The starting design is an antibody Fv directed at a DUF4974 domain-containing protein from Paludibacter.

Target sequence, possibly one domain of the protein: MNYRKWTLTFFFITTFTVAQSQNIGKTKLEWNYNGTLDNVLKAIGDDYNIHFVYDSLQLQNINVTYYAFEENTLSRLFDEWKNQWNLFSYVEKDRTVLITNKPLTHNERKERITELTKK

Starting heavy chain (HC) and light chain (LC): VH: QVQLVQSGAEVKKPGSSVKVSCKASGGSSSSRSVYISWVRQAPGQGLEWMGGIRPRYGLINYAQKFQGRVTITADESTSTAYMELSSLRSEDTAVYYCARYNRKTKEQVWGQGTTVTVSS VL: DIQMTQSPSSVSTSVGDRVTITCRASQDVGKHFAWYQQKPGKAPKLLIYDVTKLQSGVPSRFSGSGSGTDFTLTISTLQPEDFATYYCQQAFGASPTFGGGTKVDIK

In silico complex, binder last:
Amino acid sequence: MNYRKWTLTFFFITTFTVAQSQNIGKTKLEWNYNGTLDNVLKAIGDDYNIHFVYDSLQLQNINVTYYAFEENTLSRLFDEWKNQWNLFSYVEKDRTVLITNKPLTHNERKERITELTKK
Amino acid sequence: QVQLVQSGAEVKKPGSSVKVSCKASGGSSSSRSVYISWVRQAPGQGLEWMGGIRPRYGLINYAQKFQGRVTITADESTSTAYMELSSLRSEDTAVYYCARYNRKTKEQVWGQGTTVTVSS
Amino acid sequence: DIQMTQSPSSVSTSVGDRVTITCRASQDVGKHFAWYQQKPGKAPKLLIYDVTKLQSGVPSRFSGSGSGTDFTLTISTLQPEDFATYYCQQAFGASPTFGGGTKVDIK
């Protein structure tokens, strides 16, 4: 069985290379992220090509620090957010992660994504 | 091709502050994948990372040694990053470099350095 | 912070020689490791990232090896422009840290 190889590169001064994980939950954070959860999700989304969908007002008062040496995966962070802040993370199609402040059914997730993303 | 130009040399007294600028010009200035670090080098000594910023999202990290004395900011409209070091001491005499890294292109560019001399 | 111990601190050598510089991290840094070159009065220049990968424009006489805590920079056939100070750097910890440097001088 061939494991997909994630290239781990830590960056403040060095060249950075990130392989996109096929399983979003197994995405390993290779950067230090320090700020509001709102800003951190924008940065993680750009770094790993993940479309986070959420109400920014719900995340602006949450401050987080994630260090690369902690070997955080997104699934581990999803659990932390649920346990600490009652935030529910749903991995959806097209590399989309919906984050809500209450549990949602499958149909409610689709409606919420549409509501939060506008063309 | 991106180039970084830093502000000129400064002579400071102990207890004062210094603010060094680092302006990016040329090439693509896309900020989405850009990180700016500040690194200093005392005379005859090695390299010391002070902190860094991801300007697009305002994410900032400081080395523990400088926490409370260093402030790193960026102005995306002018493509300029700033590092301010307060409560200067003689051991802060060094060349201060900014370094810009673009995660997508893998380019790393350094400024020319700014000499800060702290003397009584 | 992760300490980086570089050796030797200096080496006197000649054009054409093989030069080997070692660096030891105080803890496992995985592949979060780089080598830099610095000439007097100039900013550092990235040579090697992710332990073994050459930065664009770096000559193939430079190579990096190692894993975990022990890393090596090798210059296979030293050229006149290679006289400089070399720094290792880890980027695994909360703060990147550099080794103390290795000055490569003409004999």
């Amino acid at each position: 069985m061939n494991y997909r190889k994630w290239t781990l590169t830590f960056f403040f001064i060095t060249t950075f290379t990130v392989a996109q994980s096929q399983n979003i939950g197994k995405t390993k954070l290779e950067w230090n992220y320090n700020g509001t959860l709102d800003n951190v999700l924008k940065a993680i989304g750009d770094d790993y090509n993940i479309h986070f969908v959420y109400d920014s007002l719900q995340l602006q008062n949450i401050n987080v620090t994630y260090y690369a040496f902690e070997e955080n995966t997104l699934s581990r962070l999803f659990d932390e957010w649920k346990n600490q802040w009652n935030l529910f993370s749903y991995v959806e199609k097209d590399r989309t992660v919906l984050i809500t402040n209450k549990p949602l059914t499958h149909n409610e997730r689709k409606e919420r994504i549409t509501e939060l993303t506008k063309k | 091709q991106v180039q970084l130009v830093q502000s000129g040399a400064e002579v400071k007294k102990p207890g004062s502050s210094v603010k060094v600028s680092c302006k990016a010009s040329g090439g693509s200035s896309s900020s989405r994948s850009v990180y700016i670090s500040w690194v200093r080098q005392a005379p005859g000594q090695g390299l010391e990372w002070m902190g860094g910023i991801r300007p697009r999202y305002g994410l900032i990290n400081y080395a523990q040694k400088f926490q409370g004395r260093v402030t790193i900011t960026a102005d995306e409209s002018t493509s300029t990053a700033y590092m301010e070091l307060s409560s200067l001491r003689s051991e802060d005499t060094a060349v201060y470099y900014c370094a810009r890294y673009n995660r997508k292109t893998k380019e790393q560019v350094w400024g020319q350095g700014t000499t800060v001399t702290v003397s009584s | 912070d992760i300490q980086m111990t570089q050796s030797p601190s200096s080496v006197s050598t000649s054009v054409g020689d093989r030069v080997t510089i070692t660096c030891r991290a105080s803890q496992d840094v995985g592949k979060h490791f780089a080598w830099y070159q610095q000439k007097p009065g100039k900013a550092p220049k990235l040579l090697i990232y992710d332990v073994t990968k050459l930065q664009s424009g770096v000559p193939s006489r430079f190579s990096g090896s190692g894993s975990g805590t022990d890393f090596t920079l090798t210059i296979s056939t030293l050229q006149p422009e290679d006289f400089a100070t070399y720094y290792c750097q880890q980027a695994f910890g909360a703060s990147p840290t550099f080794g103390g440097g290795t000055k490569v001088d003409i004999k």

All structures and binding outcomes here are computed predictions, with no assay behind them. Numbering is sequential along each chain, and residues without an HC or LC label belong to the target.

CDR-H1 and CDR-H2 lie against the target's helix from N39 to D47, while CDR-L3 meets N32, Y67 and F69. CDR-H3 reaches W31 and D47 and, with residues from both chains, contacts the stretch from L8 to F16.

The first variant combines LC A94R and LC P96Y in CDR-L3. The alanine rests on Y67 and hydrogen-bonds to N32 through its backbone, while the proline has no steady contact. Should the binder carry both changes, its predicted affinity rises sharply, and this variant becomes the parent sequence. The pose shifts, the arginine stays on Y67, and the tyrosine hydrogen-bonds to N32. Giving N32 a polar side chain as a partner may help, but neither change is tested alone.

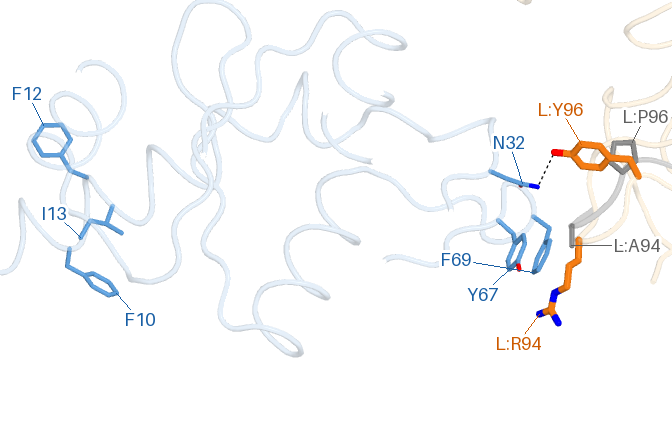
LC A94R and LC P96Y near N32, Y67 and F69, with old side chains gray, new ones orange and target residues blue. Throughout, dashed lines are the polar contacts of just the one model drawn; the text follows the consensus of the predictions, so the two can differ.

HC R32I replaces a CDR-H1 arginine that forms a salt bridge with D46. The thing to know about this change is that it leaves the predicted interaction about the same, and the parent sequence stands. Isoleucine packs against D46, suggesting that the charge pair adds little.

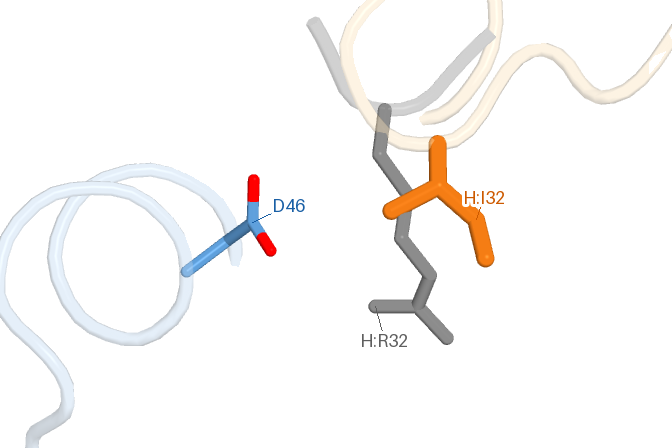
HC R32I beside D46.

HC Y57Q and HC L59Q alter CDR-H2. The tyrosine lies across K42, A43 and D46, hydrogen-bonding to D46 and, through its backbone, to N39. The leucine sits on N39 and V40. Assuming the binder acquires both glutamines, the modeled complex is far less stable, and they are dropped. Both touch A43 and make hydrogen bonds, to D46 and the N34 backbone respectively, but these probably cannot replace nonpolar packing along the helix.

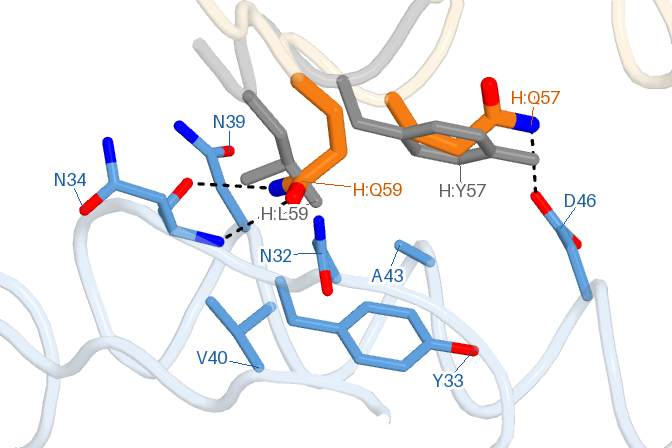
HC Y57Q and HC L59Q near N34, N39, V40, A43 and D46.

The next variant joins HC R32S, HC R103I and LC F92A. The arginines pair with D46 and D47 respectively, HC R103 also touches W31, and the phenylalanine contacts A68 and F69. Modeling suggests that the binder retains its affinity, and the parent sequence is unchanged. In a shifted pose, serine hydrogen-bonds to D46, isoleucine stays on W31, and alanine makes a backbone-to-backbone hydrogen bond with F69. Gains and losses may cancel.

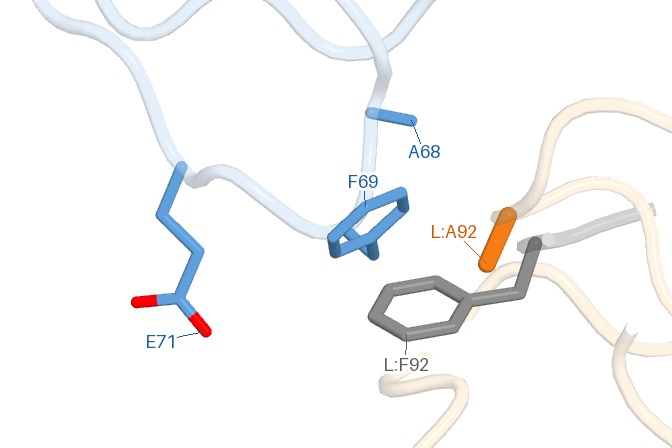
LC F92A near A68, F69 and E71.

HC R54I removes a CDR-H2 salt bridge to D47. This change appears in the model to leave binding unaffected and is not retained. Isoleucine only grazes W31 and A43, while HC Y57 gains packing on N39 and HC Y101 on W31, perhaps offsetting the lost bridge.

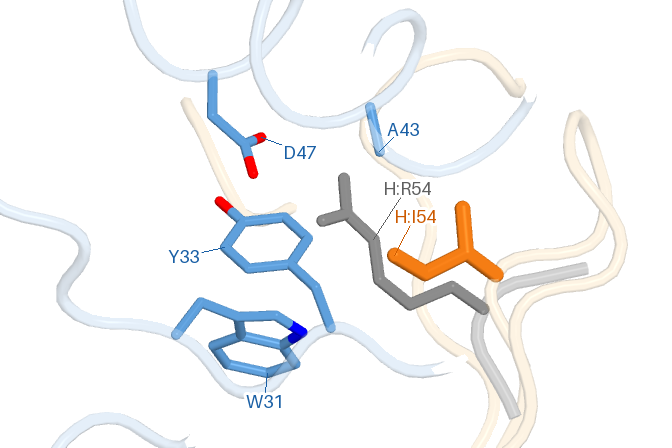
HC R54I among W31, Y33, A43 and D47.

LC F92L replaces the ring lying on A68 and F69. Should the binder carry it, predicted affinity holds steady, so the parent sequence stays. Leucine keeps the same partners, implying that aromaticity is unnecessary here.

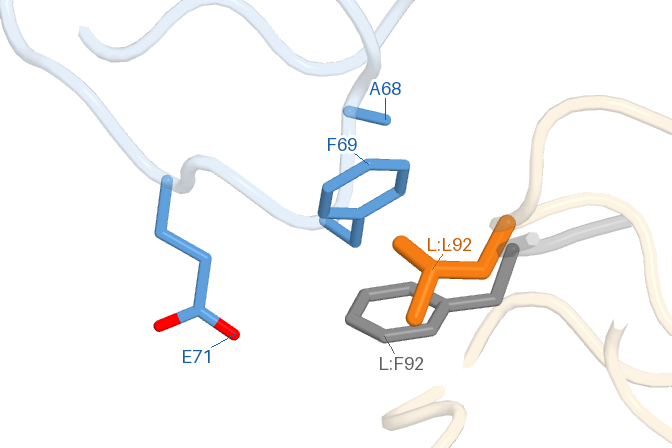
LC F92L near A68 and F69.

HC Y101L changes a CDR-H3 residue that has no steady target contact in the parent sequence. The computed interaction is essentially unchanged, and the change is set aside. Leucine makes no lasting contact either, which likely explains the indifference.

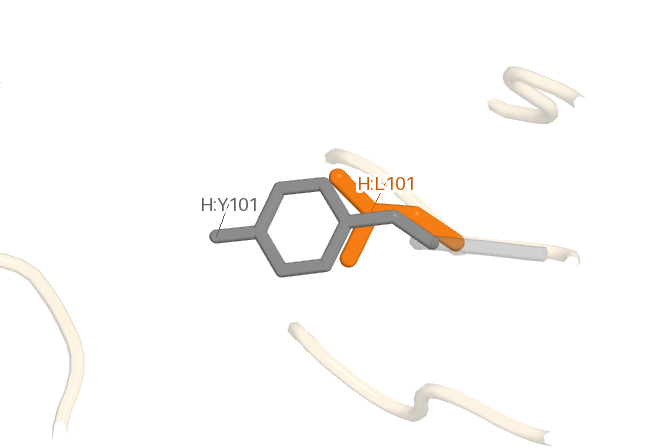
HC Y101L, with no target residue close enough to draw.

HC R54P returns to the arginine paired with D47. Assuming the binder acquires this proline, the predicted complex is much less stable, and the variant is discarded. No reliable pose emerges. Since isoleucine is tolerated, proline's restricted backbone and missing amide hydrogen are likelier causes than the lost charge.

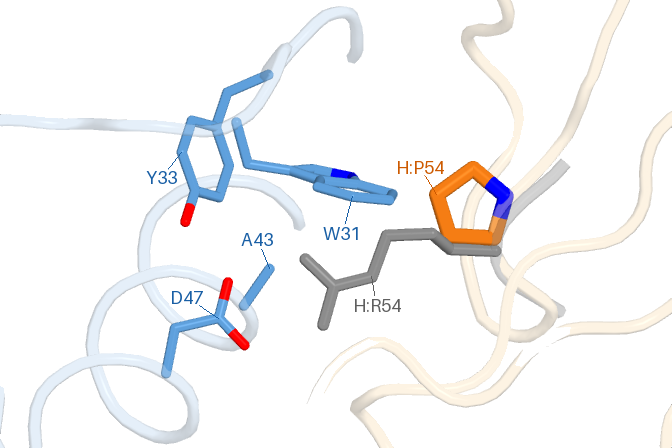
HC R54P overlaid on the parent sequence's pose, near W31, Y33, A43 and D47.

HC L59F and HC I60L replace the leucine on N39 and V40 and an isoleucine that brushes N34. Modeling suggests that the binder loses affinity, and neither change is kept. Phenylalanine spreads onto Y33, N34 and A43, and the new leucine's backbone hydrogen-bonds to N34, but HC R103 loses its bridge to D47. The larger ring may disturb the fit despite touching more of the target.

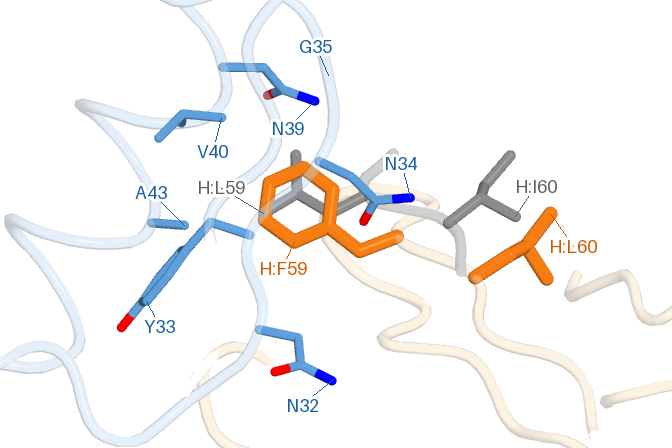
HC L59F and HC I60L near Y33, N34, N39, V40 and A43.

HC N61S shortens a residue in faint contact with N32 and N34. This appears to leave modeled binding as it is, and the parent sequence stands. Serine makes no steady contact, consistent with a peripheral position.

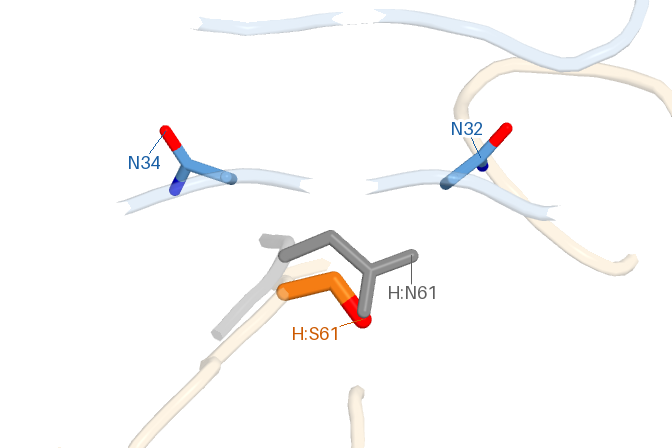
HC N61S near N32 and N34.

HC R32N, HC Y57L and HC I60G alter the bridge to D46, the ring on K42, A43 and D46, and the light touch on N34. Should the binder carry all three, predicted affinity falls steeply, and they are dropped. Asparagine hydrogen-bonds to D46, and the glycine backbone to N34. HC L57 leaves K42 and D46 for N39 and V40, which HC L59 vacates. Losing the tyrosine is a plausible cause, though it is not isolated.

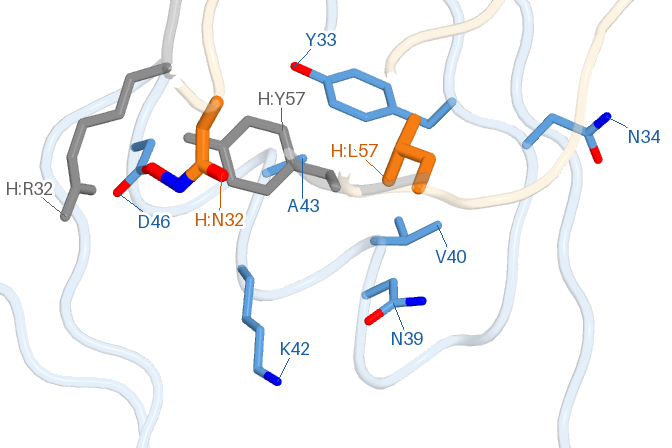
HC Y57L and HC R32N near N39, V40, K42, A43 and D46.

HC I60T and HC N61L, at residues that skim N34 (the latter also N32), accompany LC F92V at the contact with A68 and F69. Together they leave the predicted interaction level, and none is adopted. Threonine's backbone hydrogen-bonds to N34, leucine rests on N32, and valine keeps A68 and F69. These positions seem permissive.

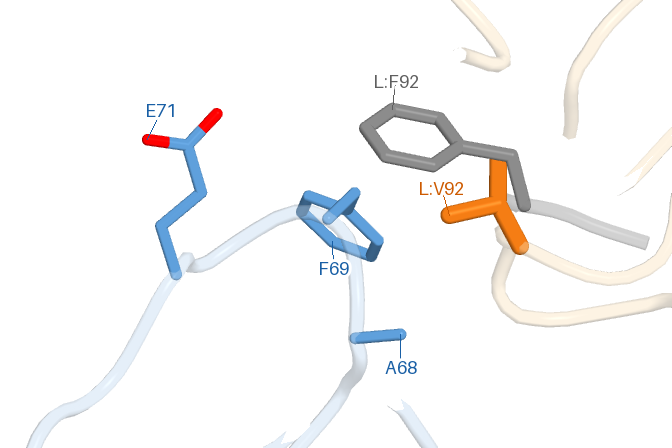
LC F92V near A68 and F69.

HC S30D and HC G58D, at positions without steady contacts, are combined with LC F92A, which removes the ring on A68 and F69. Assuming the binder acquires all three, the modeled complex is more stable, and this becomes the parent sequence. The alanine backbone hydrogen-bonds to the backbones of A68 and F69, and LC H32 reaches A68. HC D30 has no steady contact, HC D58 grazes N39, and HC R32 loses its bridge to D46. A small side chain may let the backbones approach, but LC F92A also occurs in an earlier neutral variant and cannot take sole credit.

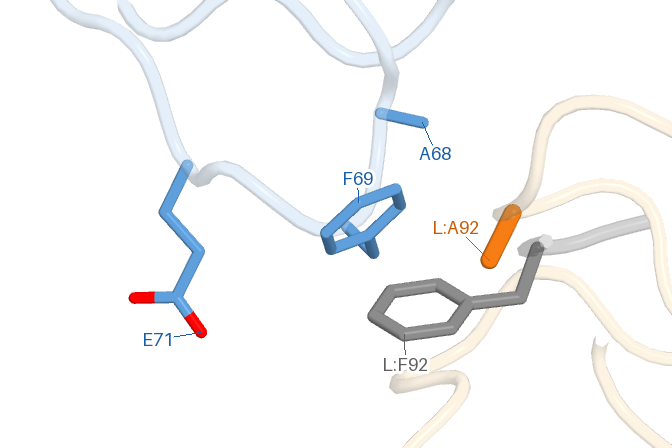
LC F92A beside A68, F69 and E71.

HC R54M replaces the arginine, which now touches W31 as well as pairing with D47. Modeling suggests that the binder gains affinity, and the change is carried forward. Methionine packs against Y33, although HC Y35 loses contact with W31. Its flexible, unbranched side chain may reach an aromatic surface that isoleucine, tested in the previous parent sequence, does not.

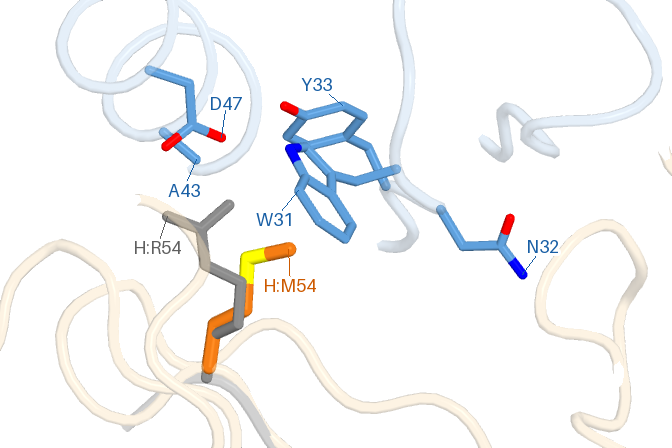
HC R54M among W31, Y33, A43 and D47.

HC N61G, HC Y101L and LC D28Y change residues that respectively skim N32 and N34, now rest on W31, and brush F69. The set appears to leave predicted binding unaffected and is not kept. Glycine has no steady contact, leucine stays on W31, and tyrosine packs against and hydrogen-bonds to E71. The contacts do not explain why this addition brings no net gain.

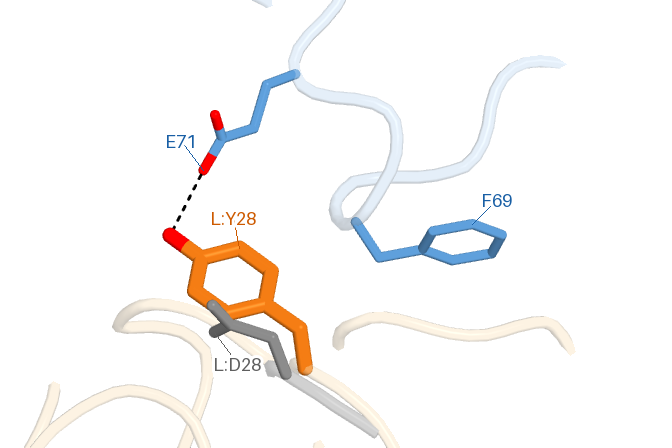
LC D28Y near F69 and E71.

The best design carries HC S30D, HC R54M, HC G58D, LC F92A, LC A94R and LC P96Y. Its predicted binding is far better than that of the start, with a confidently modeled interface.

Final sequence: VH: QVQLVQSGAEVKKPGSSVKVSCKASGGSSDSRSVYISWVRQAPGQGLEWMGGIMPRYDLINYAQKFQGRVTITADESTSTAYMELSSLRSEDTAVYYCARYNRKTKEQVWGQGTTVTVSS VL: DIQMTQSPSSVSTSVGDRVTITCRASQDVGKHFAWYQQKPGKAPKLLIYDVTKLQSGVPSRFSGSGSGTDFTLTISTLQPEDFATYYCQQAAGRSYTFGGGTKVDIK

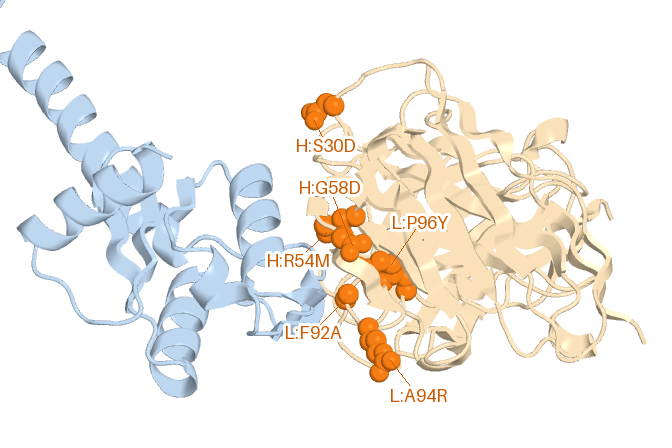
The final complex, with the target pale blue, the binder pale orange and side chains that differ from the start as orange spheres.

The predictions favor a binder that covers the N39–D47 helix, the E30–N34 segment and Y67–F69. On the helix, they favor tyrosine at HC 57 and leucine at HC 59, with flexible, nonpolar methionine at HC 54 against nearby Y33. In CDR-L3, the favored combination is a small residue at LC 92 for backbone pairing with A68 and F69, arginine at LC 94 on Y67, and tyrosine at LC 96 bonding to N32. HC Y101 and HC R103 cover W31, and salt bridges join HC R103 to D47 and LC K31 to E30, though neither bridge is tested alone.

The bridges from HC 32 and HC 54 appear dispensable, and HC 61 accepts varied side chains. The predictions disfavor proline at HC 54 and, on the evidence of combined changes only, replacing HC Y57 or putting a polar or bulkier residue at HC 59.